# Designing a minibinder for the methanogen homoaconitase small subunit

The target is the small subunit of a methanogen homoaconitase.

Target sequence: MKLKGKAHVFSDDVDTDAIIPGAYLRTTDVYELASHCMAGIDENFPKKVNLGDFIVAGENFGCGSSREQAPISIKYLGISAIIAESFARIFYRNSINLGVIPIECKNISKHVKTGDLIELDLENKKIILKDIVLECTVPTGKAKEIIDLGGLINYAKAQMG

Starting binder: MTDYERAMRTIRYVHKKGKIRSEMKRQLFKYAEETKDYKRTIILAKLVVAVLKELGLGPFKDN

Predicted complex (target, then binder):
């Protein structure tokens, strides 16, 4: 499966407060959370995103607290995948459960600028850019099945028949 | 007790016990509301918990 969209590039150590500031954590409306996605860094980010775009980041994306609202805000904003050099462990697991695709790619920050077109080939584990093709790491096993079905609820529904 | 009441109690119980977090609870309630199939909702809730345990993807209690 191939996903296409534009990159929105961030730094190393983007923590959960940068993704969804504490002021918004009392909200239970997932679309209201999405309207504040990345507000710790760029309040206008949700207005810049087209459906299917990518978040690109460096090391330790999602570090800090384990707040579920961080991957929720990303999911309901319509981001196709997060491509990072590495992820905080708890954020990675929360993303899988919620059907947000966490892609690891070493040195991705050196090859991508905000606005660049990305093609993500999940089957072949490739990130296709204008001038280069990079290898990436995708979740495997049952984690991949959960992602392919859009989250844990959909996976469990499929198991019931 | 109705099947509705049983389904709601099951979802609230697994959430209270820390086996699922708030987003999974919300999605299970949504499934129940959309399908009105409360027996299948109970099965789904239990299966979600079982999958989380098996894969080590279980929720973290309040952080």
């Amino acid at each position: 499966m191939k996903l296409k969209g534009k990159a929105h590039v961030f730094s190393d150590d983007v923590d959960t407060d940068a993704i969804i500031p504490g002021a918004y954590l009392r909200t239970t409306d997932v679309y209201e959370l999405a309207s504040h996605c990345m507000a710790g860094i760029d309040e206008n980010f949700p207005k810049k995103v087209n459906l299917g775009d990518f978040i690109v980041a460096g090391e330790n994306f999602g570090c800090g607290s384990s707040r579920e609202q961080a991957p929720i805000s990303i999911k309901y904003l319509g981001i196709s995948a997060i491509i990072a050099e590495s992820f905080a462990r708890i954020f990675y697991r929360n993303s899988i459960n919620l059907g947000v695709i966490p892609i690891e790619c070493k040195n991705i920050s050196k090859h991508v600028k905000t606005g660049d077109l990305i093609e993500l080939d999940l089957e072949n584990k490739k990130i296709i850019l204008k001038d280069i093709v990079l290898e990436c790491t995708v979740p495997t096993g049952k984690a991949k099945e959960i992602i392919d079905l859009g989250g844990l609820i959909n996976y469990a529904k499929a198991q019931m028949g | 007790m109705t099947d509705y009441e049983r389904a709601m109690r099951t979802i609230r119980y697994v959430h209270k016990k820390g086996k699922i977090r708030s987003e999974m609870k919300r999605q299970l309630f949504k499934y129940a509301e959309e399908t009105k199939d409360y027996k299948r909702t109970i099965i789904l809730a239990k299966l979600v918990v079982a999958v989380l345990k098996e894969l080590g993807l279980g929720p973290f209690k309040d952080n």

Every structure and outcome here is a computed prediction about the interface, and none is a laboratory measurement.

## The binder's second helix and tail

What does Y31F do in the binder's second helix? Computed binding is essentially unchanged. Both rings lie against target K157, which suggests that the tyrosine hydroxyl adds little. The starting design remains the baseline, the best design so far, on which each mutant is built.

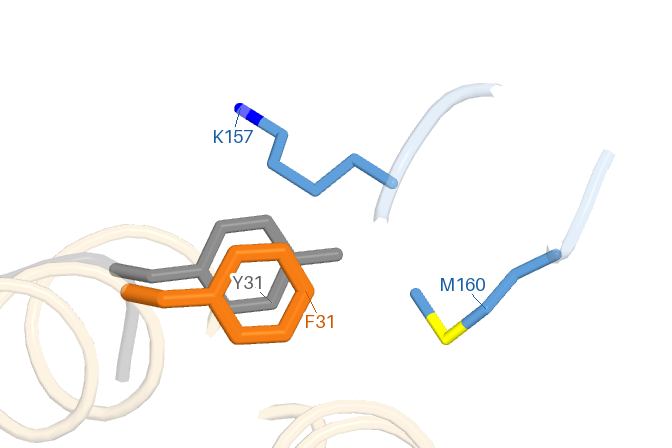
Y31F beside target K157 and M160, with the old side chain gray, the new one orange and target residues blue. Throughout, dashed lines are the polar contacts of just the one model drawn; only those that persist from model to model count as bonds in the text.

How does Q27Y/L55G fare? Computed binding drops sharply, and the binder can no longer be placed with confidence. In the baseline, Q27 rests on target I153, and L55, in the third helix, rests on target K142. Tyrosine may crowd the first site, while glycine removes a side chain and tends to loosen helices. Either could be responsible.

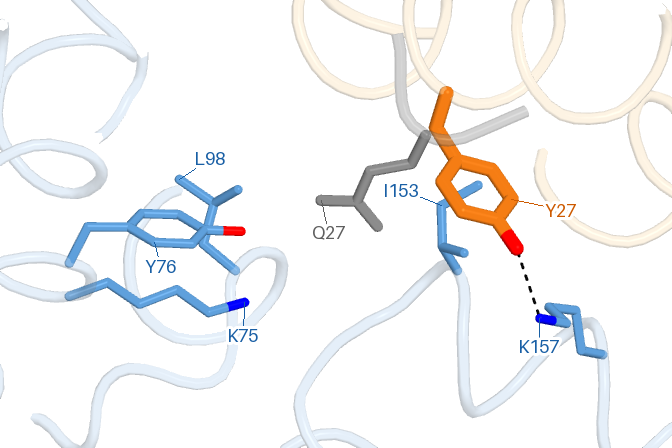
Q27Y with target K75, Y76, L98, I153 and K157.

What about reversing a charge in the tail with K61D? This mutant is a better predicted binder and becomes the baseline. K61 has no steady partner, whereas D61 just grazes target R89, I90 and R93. A negative charge plausibly suits those arginines better than a positive one. Elsewhere, binder M24 gains contact with target L98, though binder R21 loses its hydrogen bond to the target S66 backbone and its salt bridge to target E68.

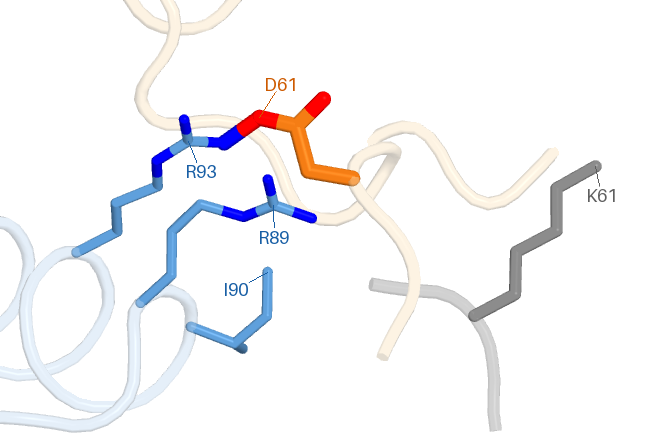
K61D near target R89, I90 and R93, with the old binder laid onto the new pose.

Next door, what follows from F60S? The mutant ranks lower. F60 touches target I90 and R93 in the starting design, but in this baseline it has no steady contact, and neither does serine. Binder M24 loses target L98, yet the contacts offer no clear explanation.

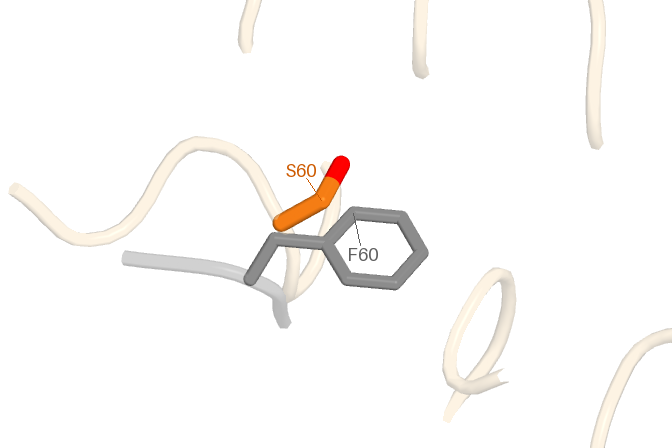
F60S, with no target residue close enough to be drawn.

## The face of the second and third helices

What happens with two new aromatic rings, Q27Y/V51F? Predicted binding falls steeply, and no reliable binding arrangement emerges. Binder V51 normally sits against target L152 and Y155, where a rigid ring might fit badly. Q27Y has now appeared in two collapses, which casts suspicion on it without isolating it.

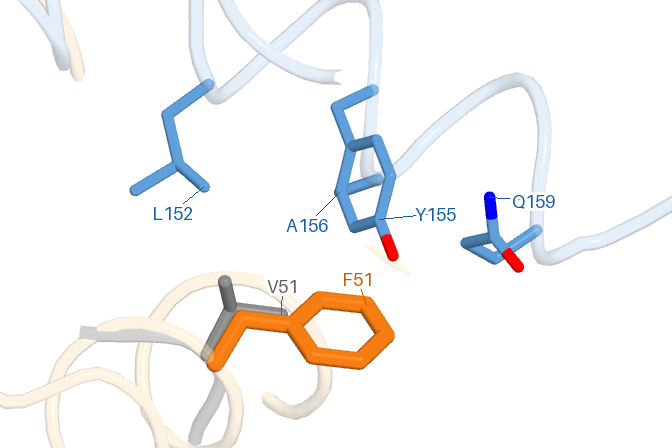
V51F with target L152, Y155, A156 and Q159.

And R40E/L44V, in the third helix? It ranks far lower, again with the binder's position uncertain. In the baseline, R40 lies along target M160 and hydrogen-bonds to the backbone of target G161, while L44 covers target A156, K157 and M160. Glutamate cannot donate that hydrogen bond, and valine has less reach, so both sites may suffer.

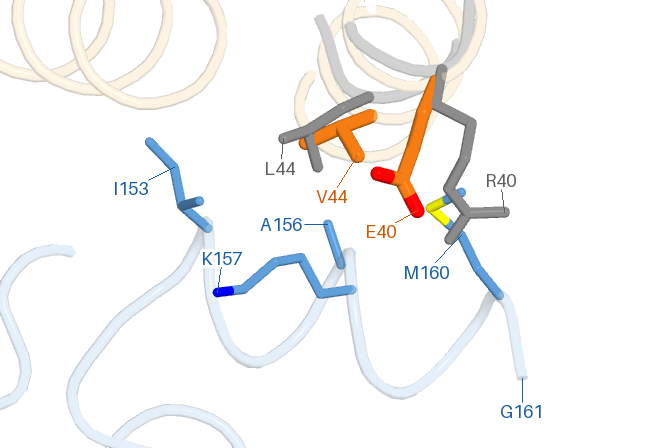
R40E/L44V with target I153, A156, K157, M160 and G161.

Where does E23Y/I43K land? Computed binding goes up, and both substitutions join the baseline. Y23 keeps the glutamate's backbone hydrogen bond to target E68 and its contacts with target E68, I72 and L98, and adds a hydrogen bond to target Y76. An uncharged ring seems a better match for this partly hydrophobic, partly acidic patch. K43 touches target M160 as isoleucine did, and binder M24 loses target L98. The credit cannot be divided between the substitutions.

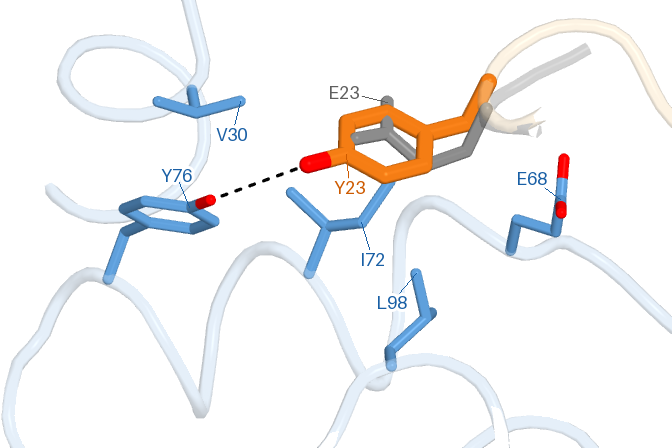
E23Y with target V30, E68, I72, Y76 and L98.

What does a tyrosine do in the third helix, as L52Y? The result is a much poorer predicted binder. Y52 keeps the leucine's contact with target L152 and also reaches target N97, but binder S22 loses its backbone hydrogen bond to target E68. The larger, more polar ring may disturb how the helices sit, despite touching more of the target.

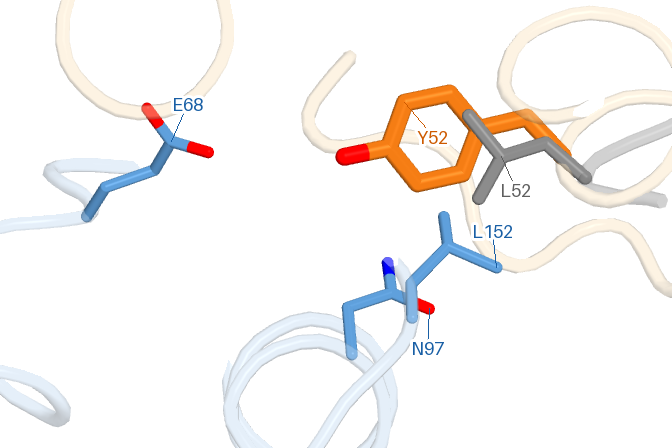
L52Y with target E68, N97 and L152.

How about R40M/L47I? Computed binding goes down by a wide margin. M40 still lies on target M160 but loses the hydrogen bond to target G161. I47 extends the leucine's contact with target A156 to Q159 and M160, and binder E54 gains packing against target K142, while binder S22 loses its bond to target E68. Both mutants lacking R40 do badly, so its hydrogen bond may matter, although each carries a second substitution.

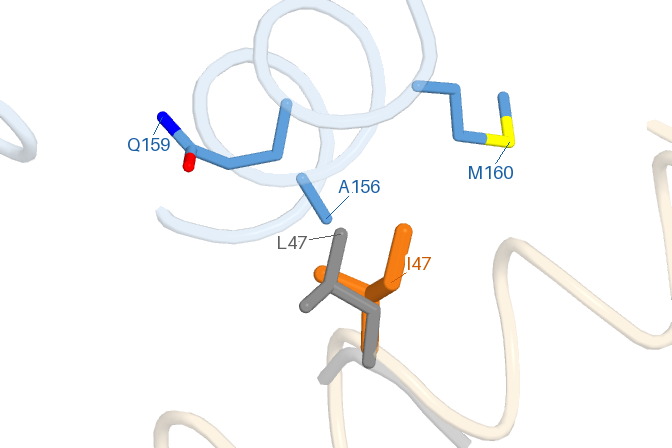
L47I with target A156, Q159 and M160.

## The binder's loops and nearby helix positions

What comes of a more hydrophobic tail, P59V/D61L? It ranks lower. In the current baseline, D61 forms salt bridges with target R89 and R93, and P59 brushes target S66, I90 and N94. Neither replacement holds a steady contact. Binder L57 also loses its packing on target I96 and its backbone hydrogen bond to target N97, as though the whole loop has loosened.

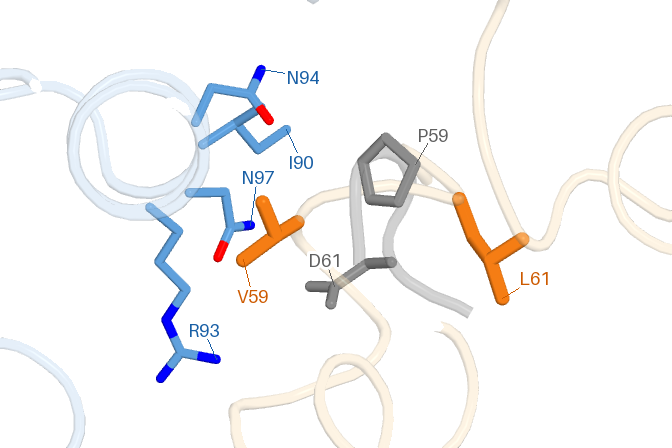
P59V/D61L near target I90, R93, N94 and N97, with the old binder laid onto the new pose.

What if two acids become hydrophobic, in E54L/D61I? Predicted binding goes down. The salt bridges from E54 to target K142 and from D61 to target R89 and R93 disappear, with nothing steady in their place. Binder L57 again lets go of target I96 and N97, and binder S22 of target E68. Along with K61D, these two mutants suggest that position 61 favors a negative charge.

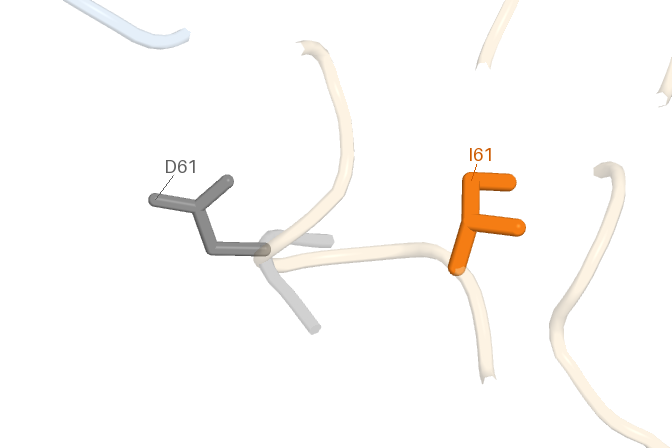
D61I, with the old binder laid onto the new pose and no target residue close enough to be drawn.

Across the interface, what is the effect of R21L/L28F? This is a poorer predicted binder. L21 keeps contact with target E68 and adds L98, but cannot make the arginine's hydrogen bond to target S66. F28 meets target I153 as leucine did. Binder R26 gains a salt bridge to target E68 and binder V48 reaches target I153, while binder Y23 stops packing on E68 and binder L57 loses target I96 and N97. With so much shifting, the cause is unclear.

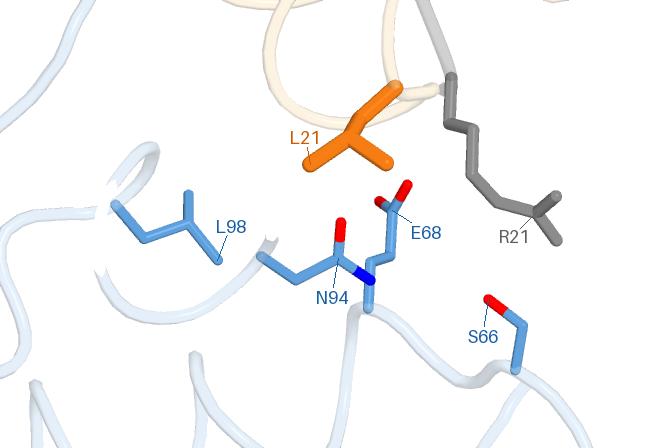
R21L with target S66, E68, N94 and L98.

## Position 51 in the third helix

How do two leucines, M8L/V51L, compare with the baseline? They rank higher and are carried forward. Position 8, in the first helix, has no steady target contact either way. L51 keeps target L152 and Y155 and adds A156, so fuller hydrophobic packing is a likely reason, though L8 could help through the fold. Binder R21 regains the target S66 backbone, binder M24 reaches target N97, and binder V48 moves from target L152 to I153. Binder Y23 loses its hydrogen bond to target Y76, which therefore appears dispensable.

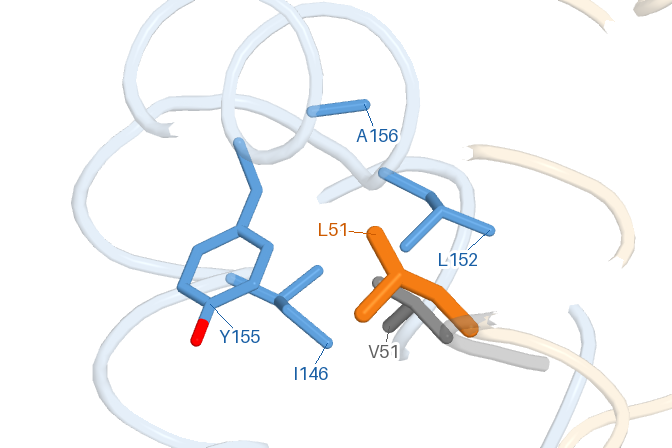
V51L with target I146, L152, Y155 and A156.

What does a charge do at the same spot, in L51D? Computed binding plunges. D51 still touches target L152 and Y155 and even hydrogen-bonds to target Q159, but it loses A156. Binder L47 trades target M160 for Q159. One new hydrogen bond probably cannot repay the cost of stripping water from a carboxylate against a hydrophobic surface.

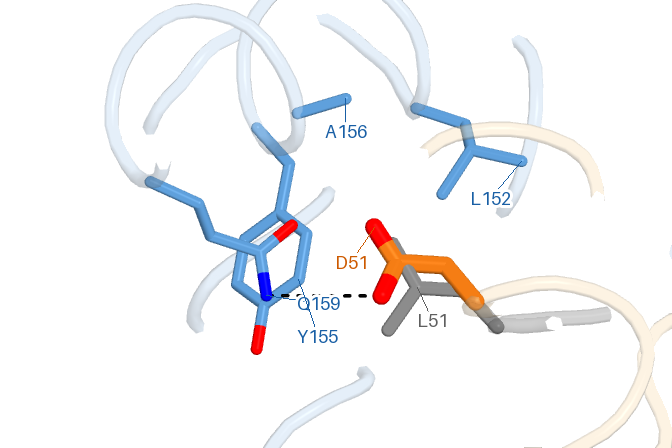
L51D with target L152, Y155, A156 and Q159.

## The second helix and the loop after the third

Where does Q27N/P59V rank? It comes in lower. The shorter N27 still touches target I153, and V59 rests on target N94 in place of proline's light contacts, but binder D61 loses its salt bridge to target R89. Proline's rigidity may help to aim the tail at the target's arginines.

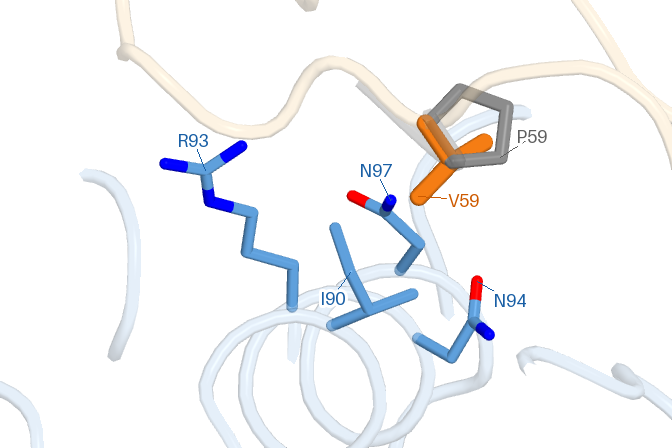
P59V with target I90, R93, N94 and N97.

What do the larger side chains of Y31W/G56E bring? Computed binding goes down. W31 lies on target K157 as tyrosine does, and E56 keeps the backbone hydrogen bond to target R93. However, binder G58 loses its own backbone bond to R93, and binder L57 loses target I96. Glycine may permit a turn that glutamate strains, though tryptophan could also contribute.

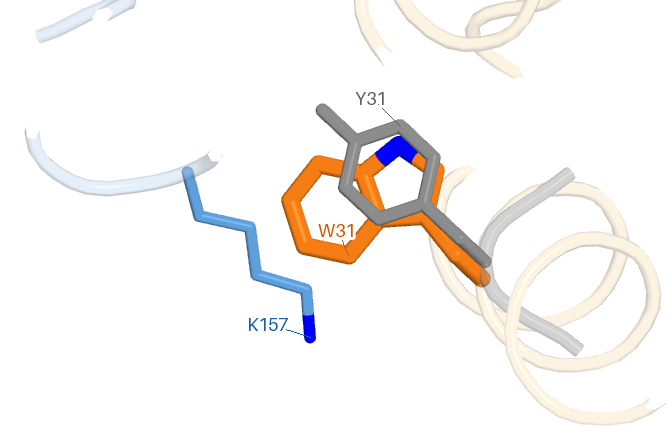
Y31W beside target K157.

And what is the effect of Q27A/P59I? The mutant is a poorer predicted binder. A27 scarcely reaches target I153, while I59 settles on target I90. Binder Y23 regains its hydrogen bond to target Y76 but stops packing on E68, and binder R21 loses the target S66 backbone. As in Q27N/P59V, the salt bridge from binder D61 to target R89 goes, which fits a role for proline without proving one.

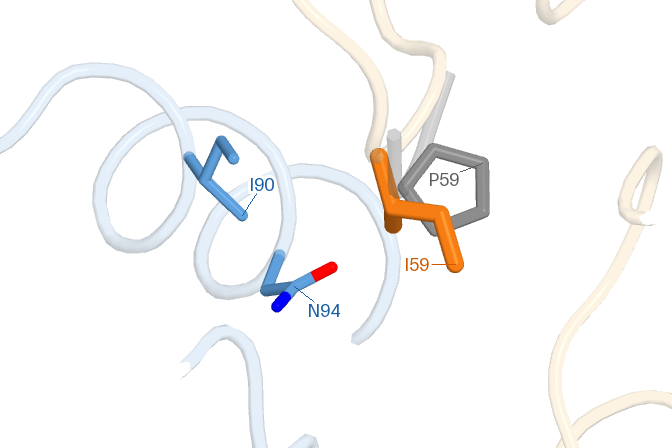
P59I with target I90 and N94.

## What the target favors

The best design overall carries M8L/E23Y/I43K/V51L/K61D. It ranks far higher than the start, and its interface is predicted with confidence.

Final binder: MTDYERALRTIRYVHKKGKIRSYMKRQLFKYAEETKDYKRTIKLAKLVVALLKELGLGPFDDN

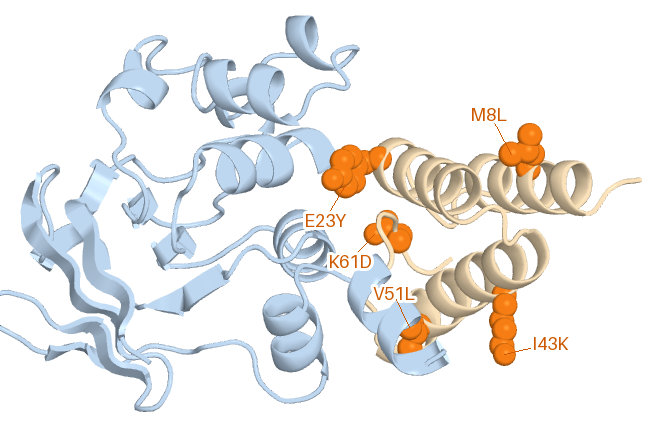
The whole final complex, with the target pale blue, the binder pale orange and side chains that differ from the start as orange spheres.

The predictions favor hydrophobic side chains of moderate size against the target helix running from L152 to M160. Binder L28, L44, L47, V48, L51 and L52 supply them, with Q27 on target I153 and tyrosine or phenylalanine at 31 on target K157. At the edges, binder L55 rests on target K142 and binder R40 hydrogen-bonds to target G161.

Around target S66, E68, I72 and L98, the favored designs pair a hydrogen-bonding arginine at binder position 21 with tyrosine at 23. Target R89 and R93 call for acidic partners, which binder D61 and D62 provide. The binder loop from G56 to F60 holds target R93 and N97 through backbone hydrogen bonds, with L57 against target I96, and the predictions favor keeping its glycines, proline and phenylalanine.

The clearest things to avoid, each tested alone, are aspartate at 51, tyrosine at 52 and serine at 60. Paired substitutions also argue, less directly, against replacing Q27, R40 or P59, or making position 61 hydrophobic. Throughout, the predictions favor side chains that match the local chemistry over those that merely add a contact.